# Fitting an antibody to a fibronectin type-III domain

The binder covers a surface of strands and loops where basic side chains lie among serines, threonines and nonpolar groups. This surface belongs to a fibronectin type-III domain-containing protein from Blautia, and the binder is an antibody Fv. All structures and binding effects described here are computed, not measured.

Target sequence: MEKSPAKNQASISWKPVKSITAYQIQYSTSSNFKGAKTITAKGSSKSAILKKLTRGKKYYIRIRTYKTVSKKNYYSVWSRTSSVKIK

Starting design: VH: EVQLLQSGAELVRPGALVKLSCKASGFTSDDGFLHWVKQRPEQGLEWFGWIDPDDGPPIYDPKFQGKASITADTSSNTAYLQLSSLTSEDTAVYYCAGEDTLIQALAYWGQGTSVTVSS VL: DVLMTQTPLSLPVSLGDQASISCRSSQSLLHFSGENFLEWYLQKPGQSPKLLIYKASNRFSGVPDRFSGSGSGTDFTLKISRVEAEDLGVYYCFQSNQEPRTFGGGTKLEIK

Predicted complex (target, then binder):
Amino acid sequence: MEKSPAKNQASISWKPVKSITAYQIQYSTSSNFKGAKTITAKGSSKSAILKKLTRGKKYYIRIRTYKTVSKKNYYSVWSRTSSVKIK
Amino acid sequence: EVQLLQSGAELVRPGALVKLSCKASGFTSDDGFLHWVKQRPEQGLEWFGWIDPDDGPPIYDPKFQGKASITADTSSNTAYLQLSSLTSEDTAVYYCAGEDTLIQALAYWGQGTSVTVSS
Amino acid sequence: DVLMTQTPLSLPVSLGDQASISCRSSQSLLHFSGENFLEWYLQKPGQSPKLLIYKASNRFSGVPDRFSGSGSGTDFTLKISRVEAEDLGVYYCFQSNQEPRTFGGGTKLEIK
Repeated sequence: MEKSPAKNQASISWKPVKSITAYQIQYSTSSNFKGAKTITAKGSSKSAILKKLTRGKKYYIRIRTYKTVSKKNYYSVWSRTSSVKIK
Repeated sequence: EVQLLQSGAELVRPGALVKLSCKASGFTSDDGFLHWVKQRPEQGLEWFGWIDPDDGPPIYDPKFQGKASITADTSSNTAYLQLSSLTSEDTAVYYCAGEDTLIQALAYWGQGTSVTVSS
Repeated sequence: DVLMTQTPLSLPVSLGDQASISCRSSQSLLHFSGENFLEWYLQKPGQSPKLLIYKASNRFSGVPDRFSGSGSGTDFTLKISRVEAEDLGVYYCFQSNQEPRTFGGGTKLEIK
């Protein structure tokens, strides 16, 4: 679920996935994620806050998980693209 | 009421280029994404991609990238599908479909545009 | 890509019968939100596809309650409790959980 609860911010929440190392979240004003910013959330997390976003802009968001095995990361596919307009 | 009105049927020769249009009324860039779907004669549905008219860069099924070019003009509320280097495999009906933001599904469909590639 | 497999390919029925159509995906359609992004469409002869069911089990506005969708993850079912003549056509499942979005091969509901 994606919301803009405060100016210049978006909040994302999800159902936790078991047995993963972390979540990788990408966001961008472009639907193809060109120039996207990426943040990492701990595997125990169920939400993240995106800050310093431009008001009135629509941001596209996608999330994936990864598991670290022997110092290598193995990624899931990206989720479907979602969007939120920033207040 | 949402309506998607597609351009008329096309009869074209192999190697040609065609540009199909889909004009939306009652459906704006804030309402969701516009998708293109192909259906060959007596065949199933194939998803080509979508575009957010606000944004510009479309998303394609990689199989059709290069064959298809999806664009939009927000001032006229119209999306376009351009098909290049046409072959008999491109003979199909092409639908535009509107994804509703709240239900996140293809709630609205145009009437389809028939493209016939004939030598 | 997510492969969508529908069974049966053809489903002959008598009017008033219950009909059941299966859709299986090669990957889970369960999104991080808890929703399954699986849709059902009906294409009647000579018409555009029309949305019946979204997020696996929700009827779209105007869809009769004799249509019901169920399932989660990789296995989904569309049921029609009492088939009417207006229900005839080809039914497609569709996953919108990841790109590229993909249709099933279709199930033709036809009179015996």

Numbering runs sequentially along each chain and follows no antibody scheme. Binder residues are always marked heavy or light, and all others belong to the target. Each trial is built on, and compared with, the best design so far.

## The aromatic contacts

With tyrosine in place of heavy Phe33 and aspartate in place of light Phe32, does the binder hold the target more or less avidly? Far less avidly, the prediction suggests, and no reliable binding arrangement emerges. Heavy Phe33 originally rests on the target's Tyr60, while light Phe32 nestles among Val17, Ile63, Thr65 and Ser79, its backbone hydrogen-bonded to that of Lys15. Burying a charge in that largely nonpolar pocket is probably costly, though the tyrosine may contribute too.

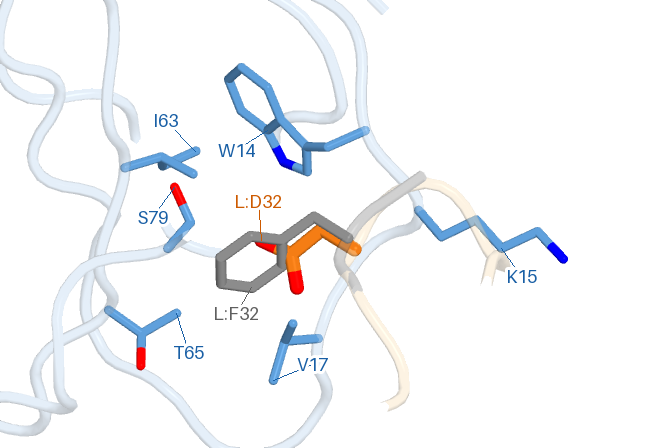
Aspartate in place of light Phe32 is overlaid on the earlier pose near Val17, Ile63 and Thr65, with the old side chain gray, the new one orange and target residues blue. These views use one predicted model apiece and draw its polar contacts as dashes; the description keeps to bonds found in a majority of the models.

What is the impact of tyrosine in place of heavy Gln104, glutamate in place of light Ser33 and glutamine in place of light Phe37? Predicted binding strength drops sharply, leaving the complex uncertain. Beforehand, light Phe37 lies against the target's Arg80, heavy Gln104 grazes it, and light Ser33 brushes Lys15. An aromatic ring suits arginine's flat charged end, so losing it while adding bulk nearby may unsettle the site.

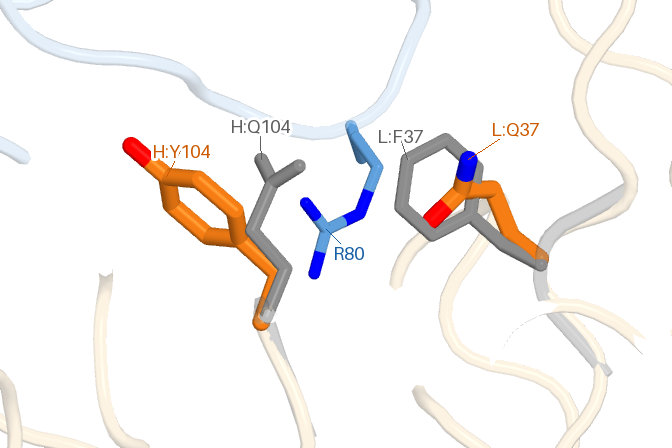
Tyrosine in place of heavy Gln104 and glutamine in place of light Phe37 are overlaid on the earlier pose beside the target's Arg80.

## The heavy chain around Ser31 and Tyr60

If we introduce asparagine in place of heavy Pro57, valine in place of heavy Ile59 and lysine in place of heavy Thr101, should the binder improve? Yes, improvement is expected, and this becomes the best design so far. Heavy Asn57 keeps proline's backbone hydrogen bond to the target's Ser31 and adds a hydrogen bond to Ser30. Both replaced heavy residues 57 and 59 formerly lean on Asn32; the valine only skims Ser31. Heavy position 101 has no lasting contact either way. An amide suits a serine-rich loop, which may explain the gain.

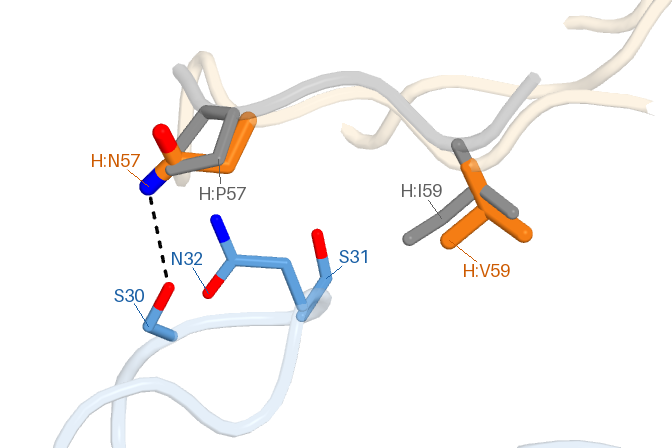
Asparagine in place of heavy Pro57 and valine in place of heavy Ile59 appear with the target's Ser30, Ser31 and Asn32.

Would glycine in place of heavy Ser29, tyrosine in place of heavy Phe33 and proline in place of light Phe37 hurt how the binder sticks? Yes, they are predicted to hurt. The glycine preserves a backbone hydrogen bond to the target's Lys58, and the tyrosine trades contact with Tyr60 for a hydrogen bond to Ser83. The proline still meets Arg80, but heavy Glu99 loses its salt bridge there and light His31 its contact. Heavy Gln104 now hydrogen-bonds to the arginine, apparently without making up the loss.

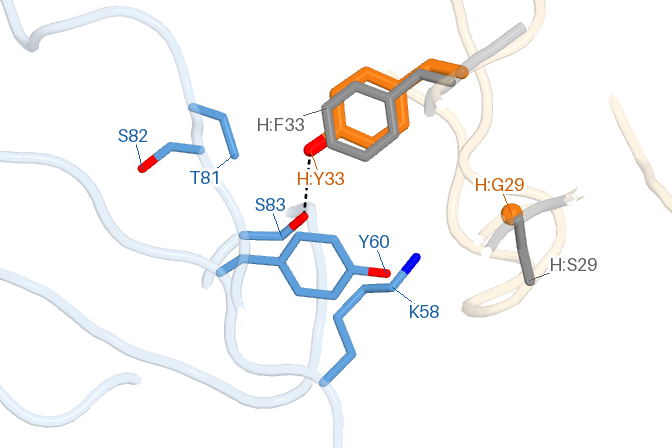
Tyrosine in place of heavy Phe33 and glycine in place of heavy Ser29 appear with the target's Lys58, Tyr60 and Ser83.

Do tryptophan in place of heavy Phe33 and methionine in place of heavy Leu106 strengthen or weaken the complex? They strengthen it in the model, and both are carried forward. The larger ring keeps the contact with the target's Tyr60 and also reaches Thr81. Neither residue at heavy position 106 steadily touches the target, so broader coverage by tryptophan is the more visible explanation, although the methionine could act indirectly.

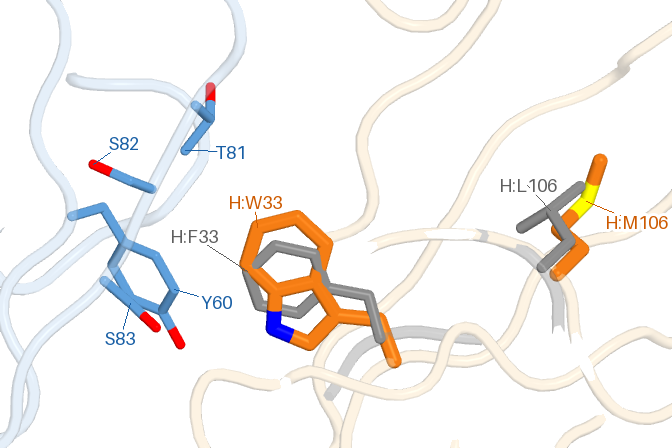
Tryptophan in place of heavy Phe33 and methionine in place of heavy Leu106 appear with the target's Tyr60 and Thr81.

## The Arg80 loop and its flanks

After putting glutamate in place of both light Phe37 and light Ser96, and tryptophan in place of light Gln98, is binding more or less avid? Much less avid, by prediction, with no dependable placement on the target. In the parent design, light Phe37 and the backbone of light Ser96 hold the target's Arg80, while light Gln98 touches Val77. Acids might seem natural partners for arginine, but heavy Glu99 already pairs with it, and more could crowd like charges together.

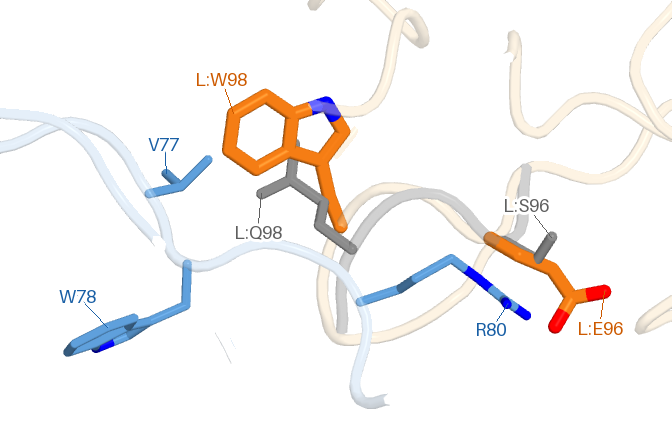
Tryptophan in place of light Gln98 and glutamate in place of light Ser96 are overlaid on the earlier pose near the target's Val77, Trp78 and Arg80.

How is binding affected by tyrosine in place of heavy Asn57, leucine in place of light Asn97 and phenylalanine in place of light Gln98? Its computed strength falls steeply, and the docking becomes doubtful. The original amides sit at the target's Ser30 and Ser31, Arg80, and Val77, respectively. Light Asn97 bonds backbone to backbone with Arg80, which leucine could do in principle. Bulkier, greasier groups may simply fit these loops poorly.

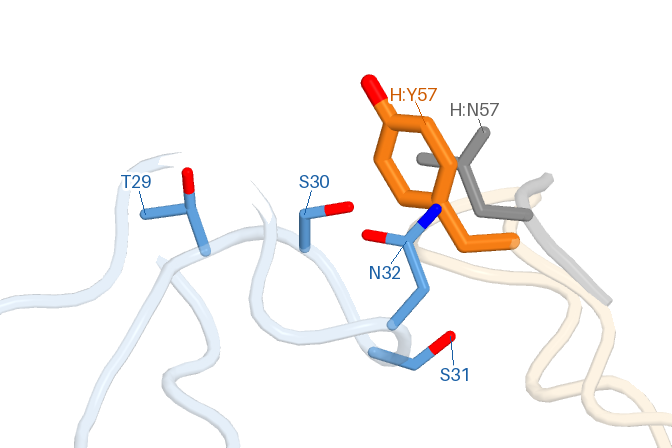
Tyrosine in place of heavy Asn57 is overlaid on the earlier pose beside the target's Ser30, Ser31 and Asn32.

Should we expect improvement from lysine in place of heavy Asp55, methionine in place of light Phe32 and proline in place of light Ser33? No, a large decline is predicted, without a trustworthy pose. Heavy Asp55 starts out hydrogen-bonded to the target's Ser31 and touching Ser30 and Tyr60. Lysine brings positive charge toward Lys58, methionine removes the ring from the pocket, and proline constrains the neighboring backbone. Any of these could be responsible.

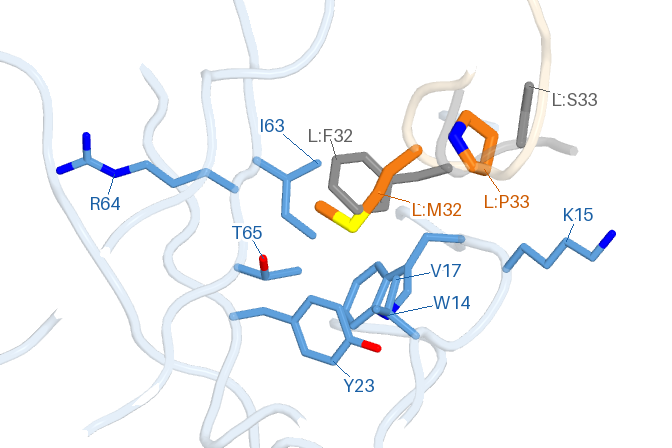
Methionine in place of light Phe32 and proline in place of light Ser33 appear with the target's Lys15, Val17, Ile63 and Thr65.

Would glutamine in place of heavy Glu99 and leucine in place of light Phe37 hurt the binder's grip? Yes, they are predicted to hurt badly, and the model cannot settle on a complex. Both original residues engage the target's Arg80. Glutamine keeps glutamate's shape but lacks the charge for a salt bridge, and leucine offers a branched surface instead of a flat one. Their separate effects remain unknown.

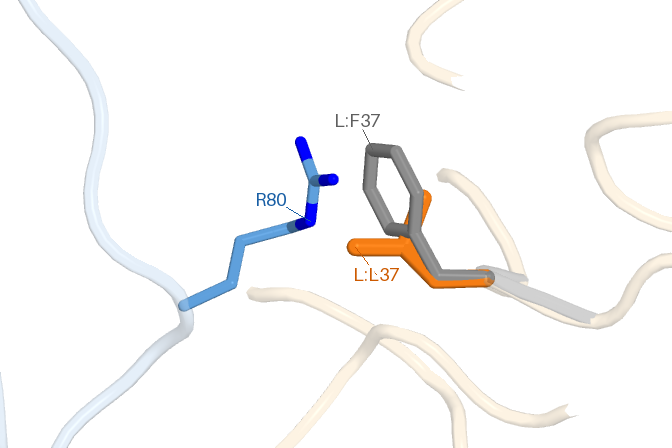
Leucine in place of light Phe37 is overlaid on the earlier pose next to the target's Arg80.

## Across both chains, from Lys58 to the pocket

Do proline in place of heavy Trp33, threonine in place of heavy Asp55 and tyrosine in place of light His31 strengthen or weaken the complex? The prediction is that they strengthen it, giving a new best design so far. Proline gives up tryptophan's contacts with the target's Tyr60 and Thr81, but heavy Trp50 shifts from Ser31 to Tyr60. Threonine leaves aspartate's hydrogen bonds to Ser31, instead touching Lys58 and hydrogen-bonding to Tyr60. Heavy Asn57 swaps its earlier hydrogen bonds for one to the Ser31 backbone.

Light Tyr31 retains histidine's contact with Arg80, extends to Ser79 and hydrogen-bonds to Glu2. Together these results suggest that a ring at heavy position 33 is dispensable when neighbors cover Tyr60.

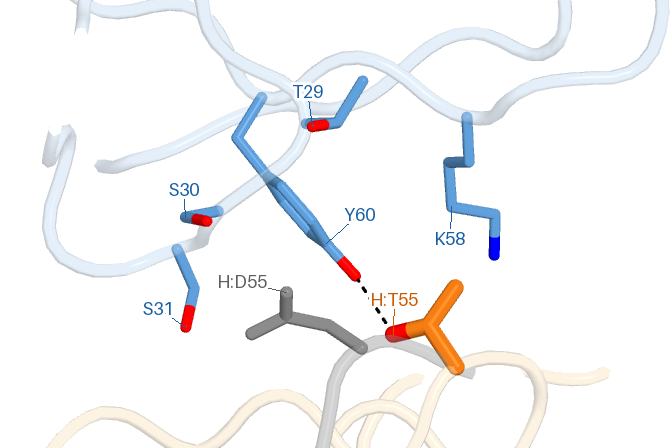
Threonine in place of heavy Asp55 appears with the target's Ser30, Ser31, Lys58 and Tyr60.

With serine in place of light Tyr31, methionine in place of light Phe32 and glutamine in place of light Asn97, is the target bound more or less avidly? Less avidly, the model suggests. Serine loses the tyrosine's contacts. Methionine keeps the backbone bond to the target's Lys15 and touches Ile63 and Arg64, whereas phenylalanine by now spans Trp14, Val17, Tyr23, Ile63, Thr65 and Ser79. Glutamine preserves the backbone bond to Arg80. Heavy Trp50 also leaves Tyr60. Reduced aromatic coverage probably outweighs new hydrogen bonds elsewhere.

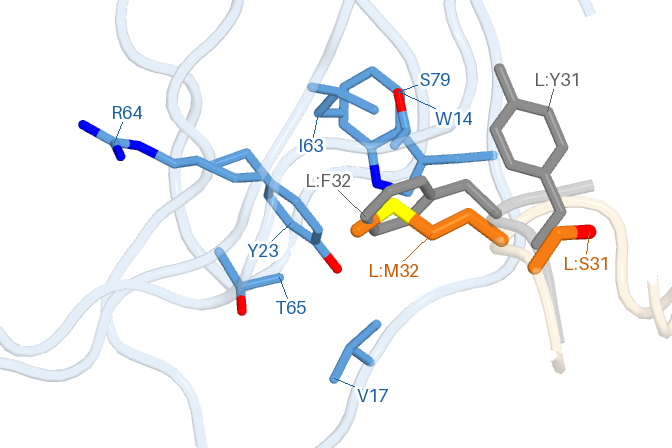
Methionine in place of light Phe32 and serine in place of light Tyr31 appear with the target's Trp14, Tyr23, Ile63, Arg64 and Ser79.

## The charged contacts

What happens to binding with tryptophan in place of heavy Glu99, glutamate in place of light Ser96 and phenylalanine in place of light Gln98? Predicted strength decreases greatly, and no convincing arrangement remains. Tryptophan cannot reproduce the salt bridge to the target's Arg80, and an acid at light position 96, whose backbone bonds to that arginine, evidently does not rescue this combination. Phenylalanine may also crowd the contact with Val77.

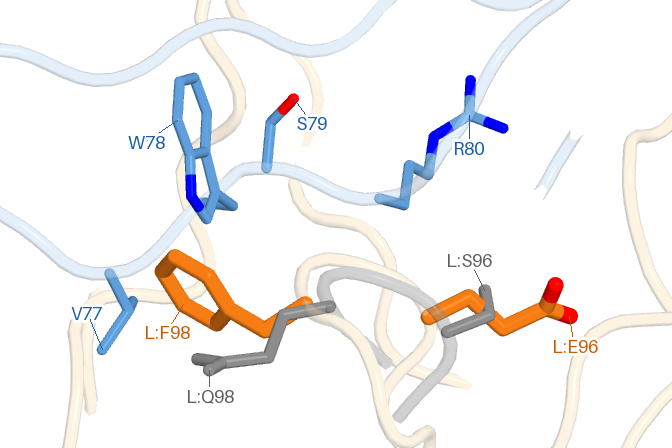
Phenylalanine in place of light Gln98 and glutamate in place of light Ser96 appear with the target's Val77, Trp78, Ser79 and Arg80.

If we introduce glutamate in place of heavy Asp54 and arginine in place of heavy Glu99, should the binder improve? No, expect a steep decline, with the modelled pose in doubt. The original acids form salt bridges with the target's Lys58 and Arg80, respectively. The first mutation only lengthens an acid, while the second sets positive charge against positive charge, making it the likelier cause.

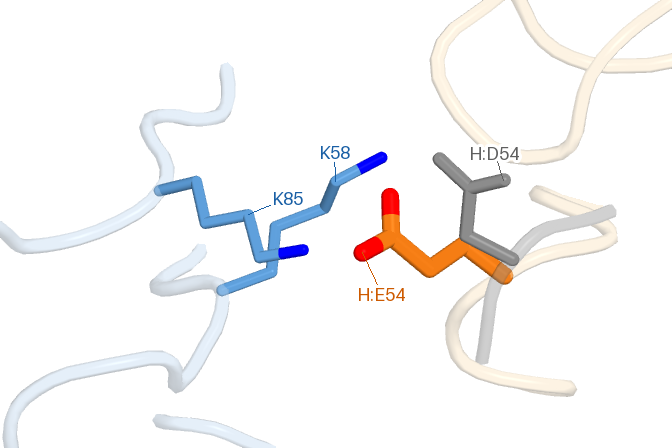
Glutamate in place of heavy Asp54 is overlaid on the earlier pose near the target's Lys58 and Lys85.

Would asparagine in place of heavy Asp52 and tyrosine in place of light Phe32 hurt how the binder sticks? Yes, severely, according to the prediction, which finds no secure fit. Heavy Asp52 normally forms a salt bridge with the target's Lys58 and a hydrogen bond with Tyr60; asparagine removes its charge. Tyrosine adds a hydroxyl to a pocket that may have no room for one. Conservative mutations can evidently be costly at close-fitting sites.

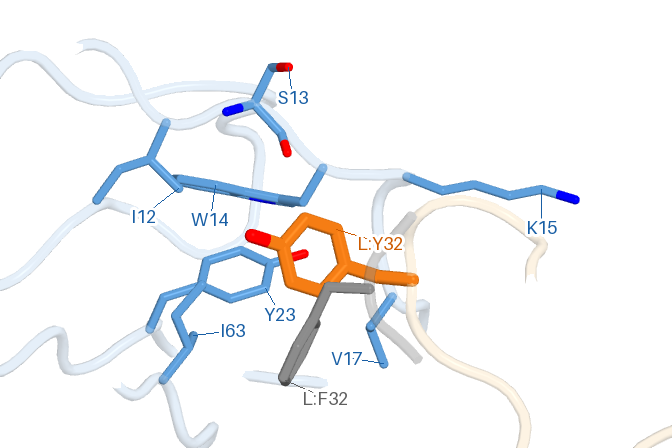
Tyrosine in place of light Phe32 is overlaid on the earlier pose among the target's Trp14, Val17, Tyr23 and Ile63.

## The serine loop and its neighbors

Do isoleucine in place of heavy Val59 and methionine in place of light Phe37 strengthen or weaken the complex? They strengthen the modelled complex, which becomes the best design so far. Valine only skims the target's Ser31, whereas the restored isoleucine rests against both Ser31 and Thr81. Methionine maintains the contact with Arg80, and light Glu99 now joins it there. A ring is thus not essential at light position 37. Methionine's flexible, unbranched chain may follow the arginine better than leucine or proline, though those come with other mutations.

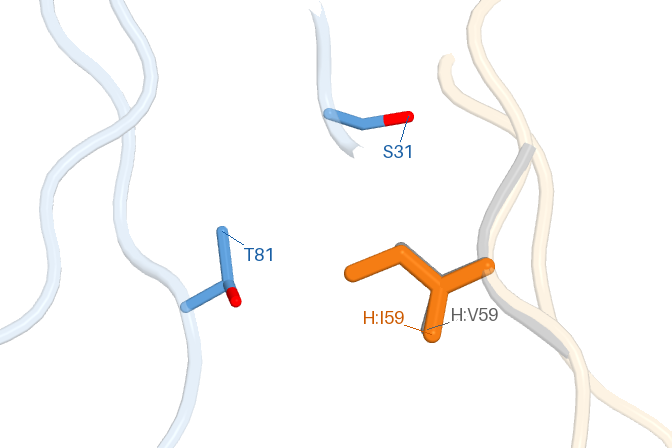
Isoleucine in place of heavy Val59 appears with the target's Ser31 and Thr81.

After putting arginine in place of heavy Asn57 and alanine in place of light Ser33, does the binder hold on more or less avidly? Far less avidly, it is predicted. Asparagine hydrogen-bonds to the backbone of the target's Ser31 and touches Tyr60. Arginine keeps Tyr60 but moves to Thr29 and Ser30, bonding to the Thr29 backbone. Alanine, like serine, just brushes Lys15, and light Glu99 loses contact with Arg80. Added positive charge may suit this basic surface poorly, but the contacts do not fully explain so large a drop.

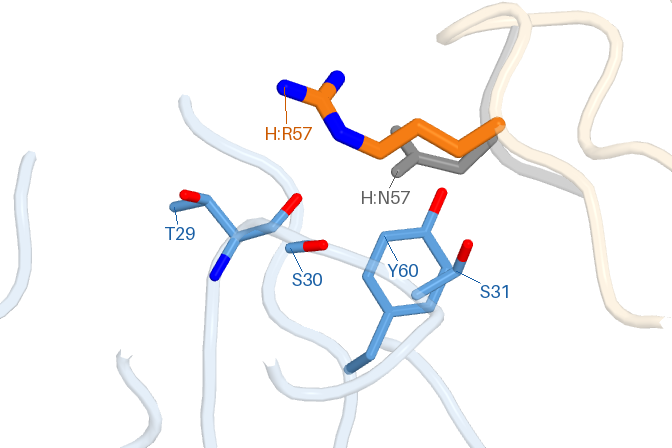
Arginine in place of heavy Asn57 appears with the target's Thr29, Ser30, Ser31 and Tyr60.

## What the target wants

The overall best design is the one that restores heavy Ile59 and adds light Met37. It also carries heavy Pro33, Thr55, Asn57, Lys101 and Met106, and light Tyr31. It is predicted to bind far better than the starting design, with a confidently modelled interface.

Final design: VH: EVQLLQSGAELVRPGALVKLSCKASGFTSDDGPLHWVKQRPEQGLEWFGWIDPDTGNPIYDPKFQGKASITADTSSNTAYLQLSSLTSEDTAVYYCAGEDKLIQAMAYWGQGTSVTVSS VL: DVLMTQTPLSLPVSLGDQASISCRSSQSLLYFSGENMLEWYLQKPGQSPKLLIYKASNRFSGVPDRFSGSGSGTDFTLKISRVEAEDLGVYYCFQSNQEPRTFGGGTKLEIK

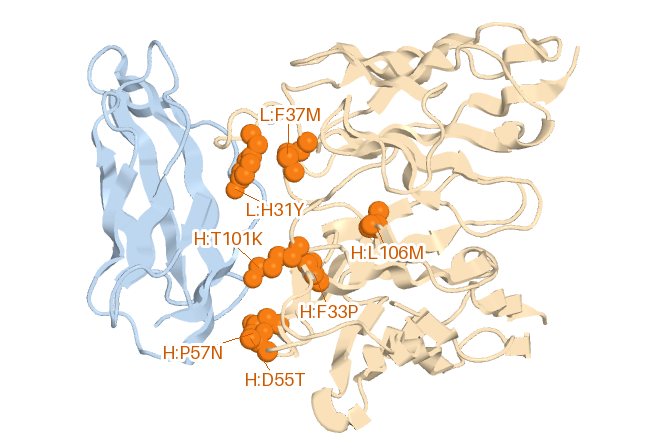
The whole final complex shows the target in pale blue, the binder in pale orange and side chains that differ from the start as orange spheres.

Because mutations always come in groups, individual preferences are inferences. At the target's Arg80, the predictions favor an acid at heavy position 99, tyrosine at light 31, methionine or phenylalanine at light 37, and backbone hydrogen bonds from light Ser96 and Asn97. In the pocket around Val17 and Ile63, they favor phenylalanine at light 32 over aspartate, methionine or tyrosine.

At Lys58 and Tyr60, the predictions favor heavy Asp52 and Asp54 for salt bridges, Thr55 for hydrogen bonding and Trp50 for nonpolar cover. Near Ser31, they favor a compact amide at heavy 57 and isoleucine at heavy 59. They argue against neutralizing the salt-bridging acids, crowding extra acids around Arg80, placing bulky rings at light 98, or adding positive charge at heavy 55, 57 or 99.